Designing a nanobody against a gammaproteobacterial thioesterase

The target is a thioesterase from Gammaproteobacteria: MPIQVQSEDVDRLGHANNVVYVRWLEDISWAHIESLGMTWEKHEATGKAMAITRTEIDYLAAANSGEHLLLGTWLVDFDGRFRSGRRFQLVRPDDSKTLVRAHSTHACIDLKTQRPSRVPKEYAELLGGAVHNTPAT

The starting nanobody, numbered sequentially rather than by an antibody scheme: QVQLQESGGGLVQAGGSLRLSCAASGNTSSVNDMGWYRQAPGKEREFVAAILGEEDKFYADSVKGRFTISRDNAKNTVYLQMNSLKPEDTAVYYCASFNVAYWGQGTQVTVSS

Structure prediction before any mutation:
């Protein structure tokens, strides 16, 4: 996901606000799910979605106003039923610097009850096919 | 929806060369900003190279001068020419579309000493 850091995203020092990084992580997570074919219409039809349960963010360097960034995400695990893991990397291509690394965990919820629910079969197939092999780190 | 297929991986001796290809199909408006990442066993995934639009090329410091990213718009294909390969270049190489947050399944590159 290409990002241009806007003037409204930054503090007085021209550094992107920490909440802005979280917004970008959420945006790319939805973009990735949509790219797999899990459209909003399908989420509405099943009444289920993967909700964030934990986010871990390493802020390695600041993003500055007007910079172009590349945000990437990939699934690293999926238990087939309830939970998935996702990793993120934010890069500034101009100097090839990693600005952020992040990891999130997700659980399937019923959107009406807000309770844990089993992943619908069609989601389970799409998520399972999208998992990259777990990195040995 | 976009599909990305990497190819061109394999076994090569140190000092050798490989050319990786990433063919895009489906929504071709989703492949303007493309790149390569790699992941070695026991390591974090790392940025290798990006091509943004037609002319903007970027490289990780570890590959500058050895790797060249390019594209063929008629084929919707991005290439990574890898020269002077070293054992530390051994990894699974992933093609990425930055426009839709999508990855290929990867191609293995193994550089023997």
């Amino acid at each position: 996901m290409p990002i241009q850091v806007q003037s409204e995203d930054v503090d007085r020092l021209g550094h992107a606000n920490n909440v802005v990084y979280v917004r970008w992580l959420e945006d790319i997570s939805w973009a990735h799910i949509e790219s797999l074919g899990m459209t909003w219409e399908k989420h509405e039809a099943t009444g289920k979605a993967m909700a964030i349960t934990r986010t871990e963010i390493d802020y390695l360097a600041a993003a500055n106003s007007g910079e172009h960034l590349l945000l990437g995400t990939w699934l690293v695990d999926f238990d087939g039923r309830f939970r998935s893991g996702r990793r993120f990397q934010l890069v500034r291509p101009d100097d090839s610097k990693t600005l952020v690394r992040a990891h999130s965990t997700h659980a399937c919820i019923d959107l009406k009850t807000q309770r844990p629910s089993r992943v619908p079969k069609e989601y389970a197939e799409l998520l399972g096919g999208a998992v990259h092999n777990t990195p040995a780190t | 929806q976009v599909q990305l297929q990497e190819s061109g991986g394999g076994l090569v001796q140190a000092g050798g060369s490989l050319r990786l290809s990433c063919a895009a199909s489906g929504n071709t408006s989703s492949v303007n900003d493309m790149g390569w990442y790699r992941q070695a066993p026991g390591k974090e995934r790392e940025f290798v190279a990006a091509i943004l639009g037609e002319e903007d090329k970027f490289y990780a410091d570890s590959v500058k001068g050895r790797f060249t990213i390019s594209r063929d718009n008629a084929k919707n294909t991005v290439y990574l020419q890898m020269n002077s390969l070293k054992p530390e270049d051994t990894a699974v190489y992933y093609c990425a579309s930055f426009n839709v947050a999508y990855w290929g399944q990867g191609t293995q590159v193994t550089v023997s000493s």

All structures here are computed, and each effect comes from comparing predicted interfaces, not from measurement.

1. The starting design is our first reference. F98S changes a CDR3 residue that lies against target P2 and L70 and shares a backbone hydrogen bond with target M1. The substitution leaves the binder's predicted hold looser. The variant cannot be placed reliably on the target; presumably serine is too small and polar to replace the ring's packing.

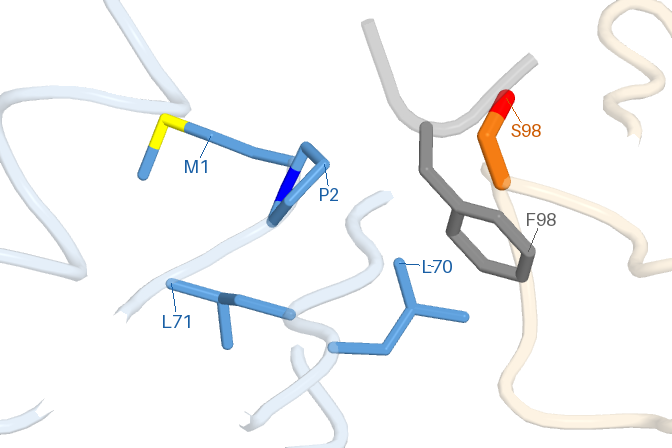
F98S beside target M1, P2, L70 and L71, with the old side chain gray, the new one orange and target residues blue. Throughout, dashed lines are the polar contacts of just the one model drawn; the description keeps to bonds found in a majority of the models.

2. F58M and A101T come together. In CDR2, F58 rests on target P93 and D94; in CDR3, A101 meets the target's helical residues I28, A31 and H32. Introducing the pair sharply lowers predicted affinity. No dependable pose emerges, and the cause could be the lost ring, the added hydroxyl or both.

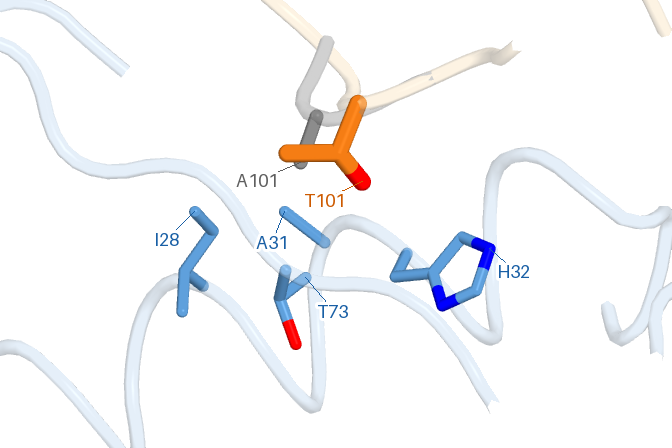
A101T with target I28, A31, H32 and T73.

3. A50I enlarges a CDR2 residue that only grazes target L70. In this binder, it greatly impairs modelled binding. The new contacts are uncertain, but there may be too little room here for a branched side chain.

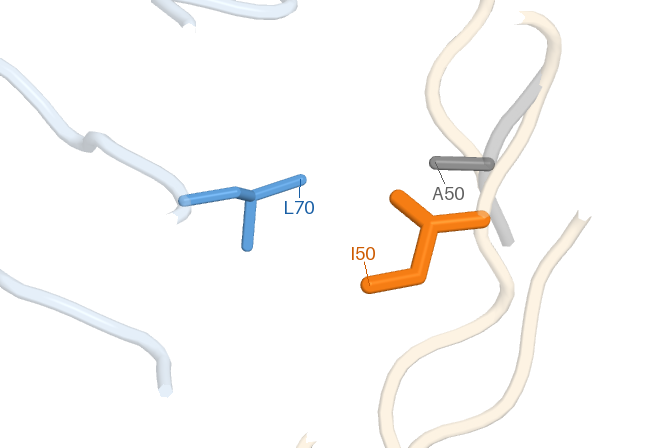
A50I with target L70.

4. L52F and F98Y alter binder residues that both lean on target L70, with F98 also engaging target M1 and P2. With these in place, predicted binding is much weaker than for the reference. The complex has no trustworthy arrangement. Both side chains grow, so crowding is plausible, though neither substitution can be singled out.

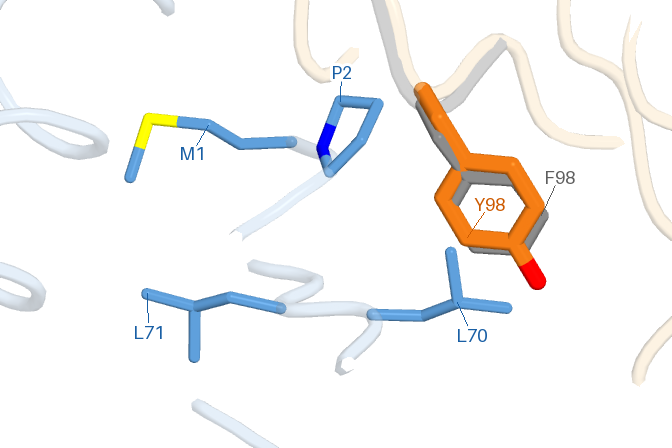
F98Y with target M1, P2, L70 and L71.

5. A50L replaces the alanine near target L70, while F58L replaces the ring on target P93 and D94. Together they leave the computed hold far looser. The binder's position is unresolved. Added bulk at 50 may hurt as it seems to in variant 3, and losing the ring may add to the cost.

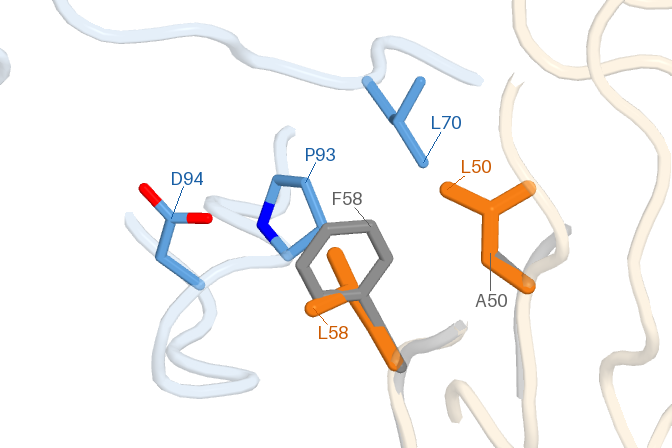
F58L and A50L laid onto the reference pose, with target L70, P93 and D94.

6. F58E alone changes the binder's contact with target P93 and D94. Introducing it lowers predicted affinity steeply. There is no reliable pose to inspect, but chemistry suggests an explanation: glutamate gives up a flat face suited to proline and brings negative charge toward target D94 and D95.

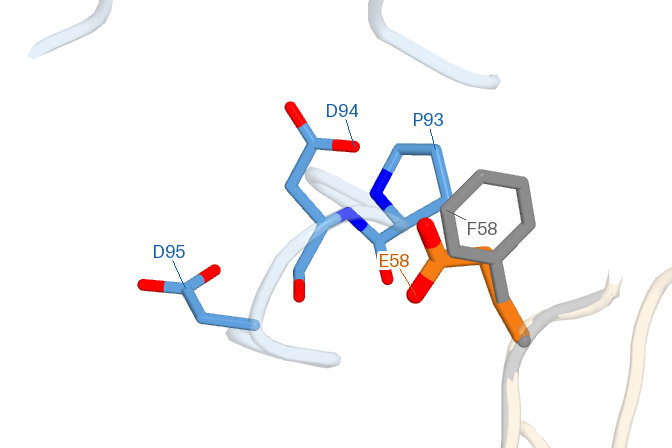
F58E laid onto the reference pose, with target P93, D94 and D95.

7. D33I replaces a CDR1 aspartate that touches target P2. The substitution is predicted to impair binding. Where isoleucine would sit is unclear, so the contacts offer no explanation. Lying next to a nonpolar target residue evidently does not guarantee that a position favors a hydrophobic side chain.

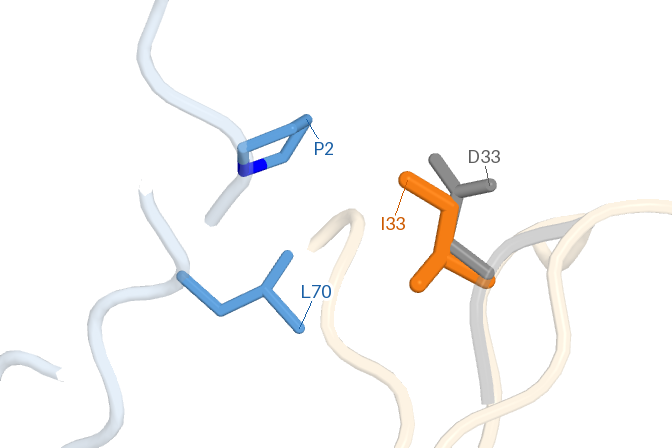
D33I with target P2 and L70.

8. A101L extends the binder alanine facing target I28, A31 and H32. With it in place, predicted binding is stronger, and this variant becomes the reference. Leucine keeps those contacts and also reaches target M1, probably filling space that alanine leaves empty. Elsewhere, binder K64 gains a hydrogen bond to target S96, while binder Y102 loses contact with target L36.

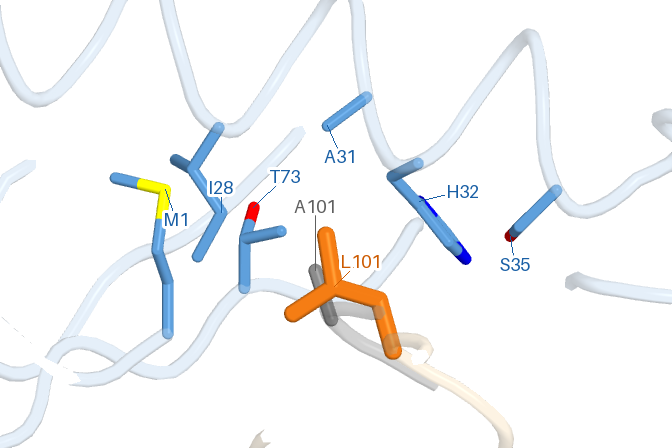
A101L with target M1, I28, A31, H32, S35 and T73.

9. L101F puts a ring in place of the leucine now touching target M1, I28, A31 and H32. It leaves the predicted hold looser, so leucine stays. Phenylalanine meets the same residues, which suggests that the difference lies in fit: a larger, rigid ring may suit this space less well.

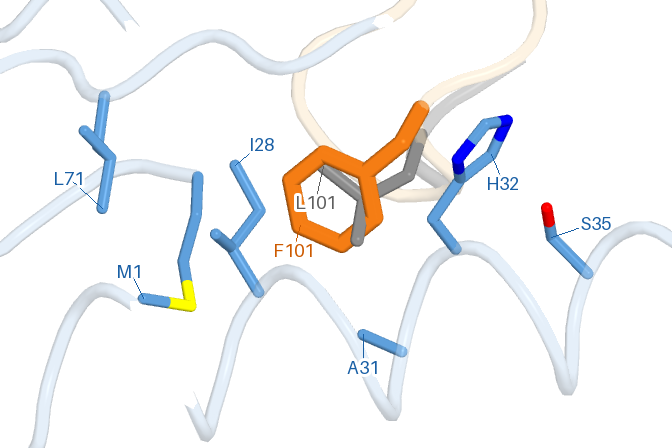
L101F with target M1, I28, A31, H32, S35 and L71.

10. N99I changes a CDR3 residue with no persistent target contact. Introducing it lowers computed affinity. Isoleucine finds no lasting partner either, although binder Q39 now touches target P135 and binder L101 gains a backbone hydrogen bond to target S35. These additions do not explain the decline; a shift in the loop's preferred shape is one possibility.

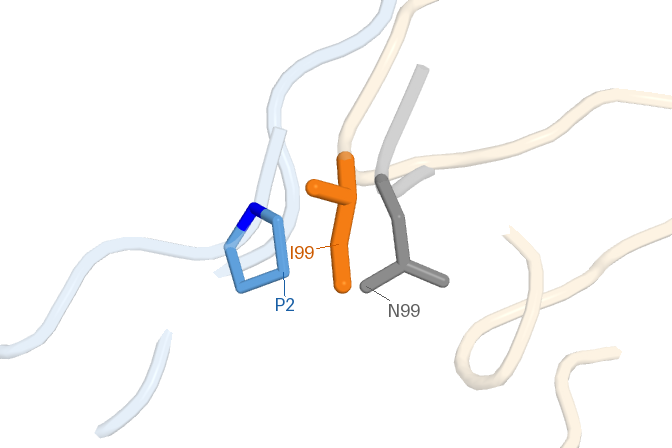
N99I with target P2.

11. V100T exchanges a methyl group for a hydroxyl at a CDR3 position that just brushes target S35. It improves predicted binding and joins the reference. Threonine touches S35 just as lightly, so the contacts leave the gain unexplained. A polar group of similar size may be more comfortable at the interface's edge.

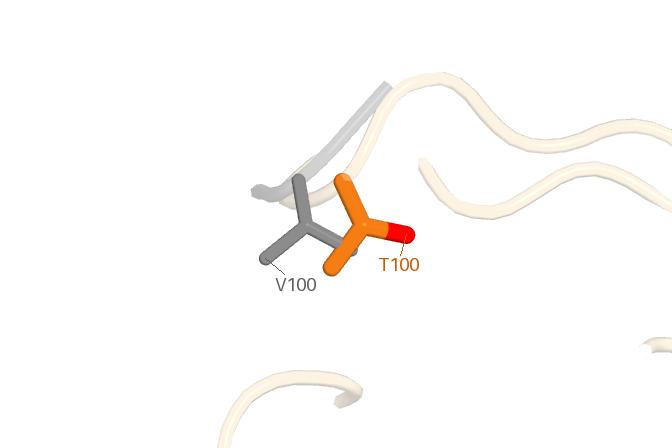
V100T in the binder, with no target residue near enough to draw.

12. N32K changes a CDR1 residue without a stable target contact, and F58Y adds a hydroxyl to the ring on target P93 and D94. With both in place, modelled binding is stronger, and both carry forward. Lysine also lacks a stable partner, while tyrosine keeps the ring's contacts. This fits a preference for an aromatic residue at 58, but the gain cannot be assigned to either substitution.

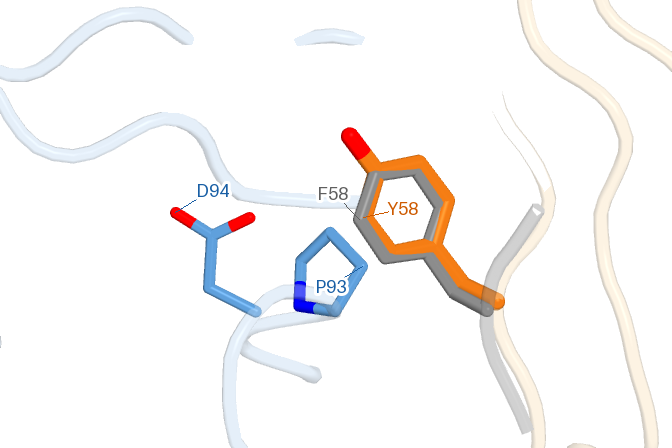
F58Y with target P93 and D94.

13. K57T and Y59N both fall in CDR2, where K57 has no consistent target contact and Y59 makes a backbone hydrogen bond to target S96. They leave the predicted hold about as it was, and neither is kept. Threonine stays unengaged and asparagine retains the bond, likely because a main-chain interaction depends little on the side chain.

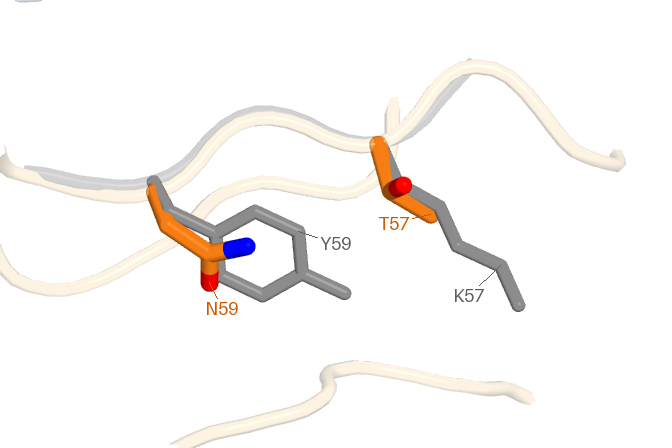
Y59N and K57T in the binder, with no target residue near enough to draw.

14. Y58L and Y59V replace the binder tyrosines that respectively cover target P93 and D94 and bond to target S96. Introducing them greatly lowers predicted affinity. Binder L58 touches P93 and S96 but no longer D94, while V59 keeps the backbone bond. Binder R45 loses its packing and hydrogen bond with target H132, and binder K64 its bond to S96, though binder Y94 gains contact with target P135. Given variants 6 and 13, the lost ring at 58 is the likelier cause, but it is not isolated here.

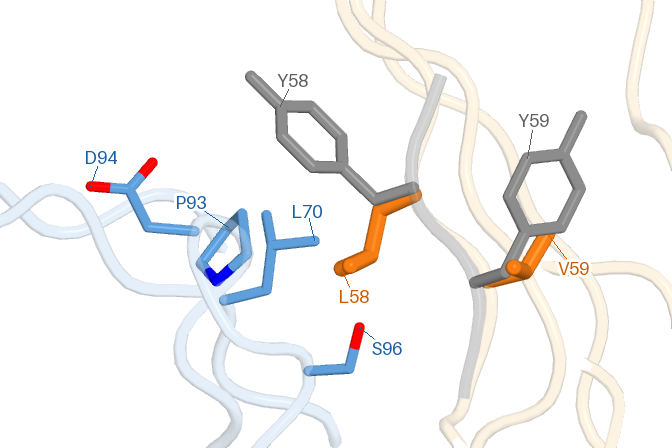
Y58L and Y59V with target L70, P93, D94 and S96.

15. A50L, near target L70, is paired with L101Y, at the position facing target M1, I28, A31 and H32. The combination severely impairs modelled binding. No convincing pose results. Overfilling at either site is plausible, since isoleucine at 50 and phenylalanine at 101 are each unfavorable alone.

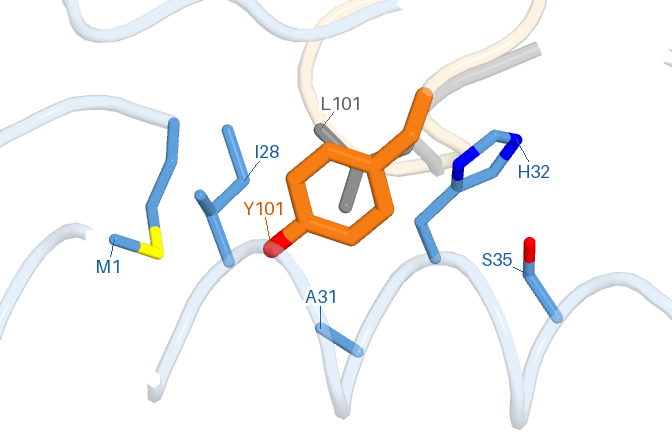
L101Y with target M1, I28, A31, H32 and S35.

16. V31L in CDR1 and E55G in CDR2 change residues with no sustained target contact. With both in place, predicted binding is stronger, and the variant becomes the reference. Neither new residue engages the target steadily. Binder Y94 and N99 gain contacts with target N133 and P2 respectively, while binder L52 leaves target L70 and binder Y102 loses a hydrogen bond to the backbone of target S35. The benefit may be indirect, through loop shape or charge, and belongs to the pair.

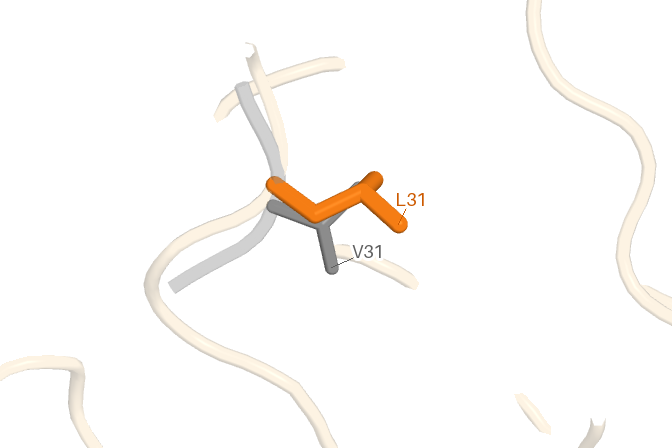
V31L in the binder, with no target residue near enough to draw.

The best design overall is variant 16, which carries V31L, N32K, E55G, F58Y, V100T and A101L. Its interface is confidently modelled, and it is predicted to bind far better than the starting nanobody.

Its sequence: QVQLQESGGGLVQAGGSLRLSCAASGNTSSLKDMGWYRQAPGKEREFVAAILGEGDKYYADSVKGRFTISRDNAKNTVYLQMNSLKPEDTAVYYCASFNTLYWGQGTQVTVSS

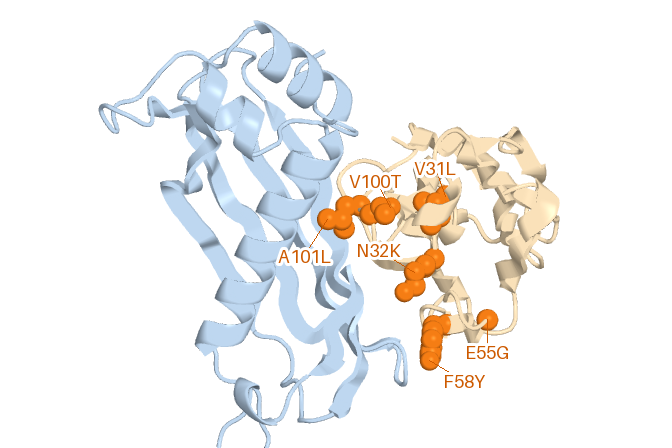
The whole final complex, with the target pale blue, the binder pale orange and side chains that differ from the start as orange spheres.

What does this target want from a binder? The predictions favor a medium-sized aliphatic residue, leucine, at binder position 101, against target M1, I28, A31 and H32. They also favor aromatic rings at 58, on target P93 and D94, and at 98, where phenylalanine covers target P2 and L70. Binder position 59 bonds to target S96 through its backbone and appears more tolerant. Threonine is preferred to valine at 100.

The binder's framework supplies much of the remaining modelled interface, although no variant tests it. Binder E44 forms salt bridges with target R87 and R101, and binder K64 bonds to target S96. Binder R45 and W103 lie against target W74, and binder F47 against target V91.

The predictions argue against extra bulk at binder position 50, a ring at 101, serine at 98, isoleucine at 33 or 99, and giving up the ring at 58, particularly for an acidic side chain.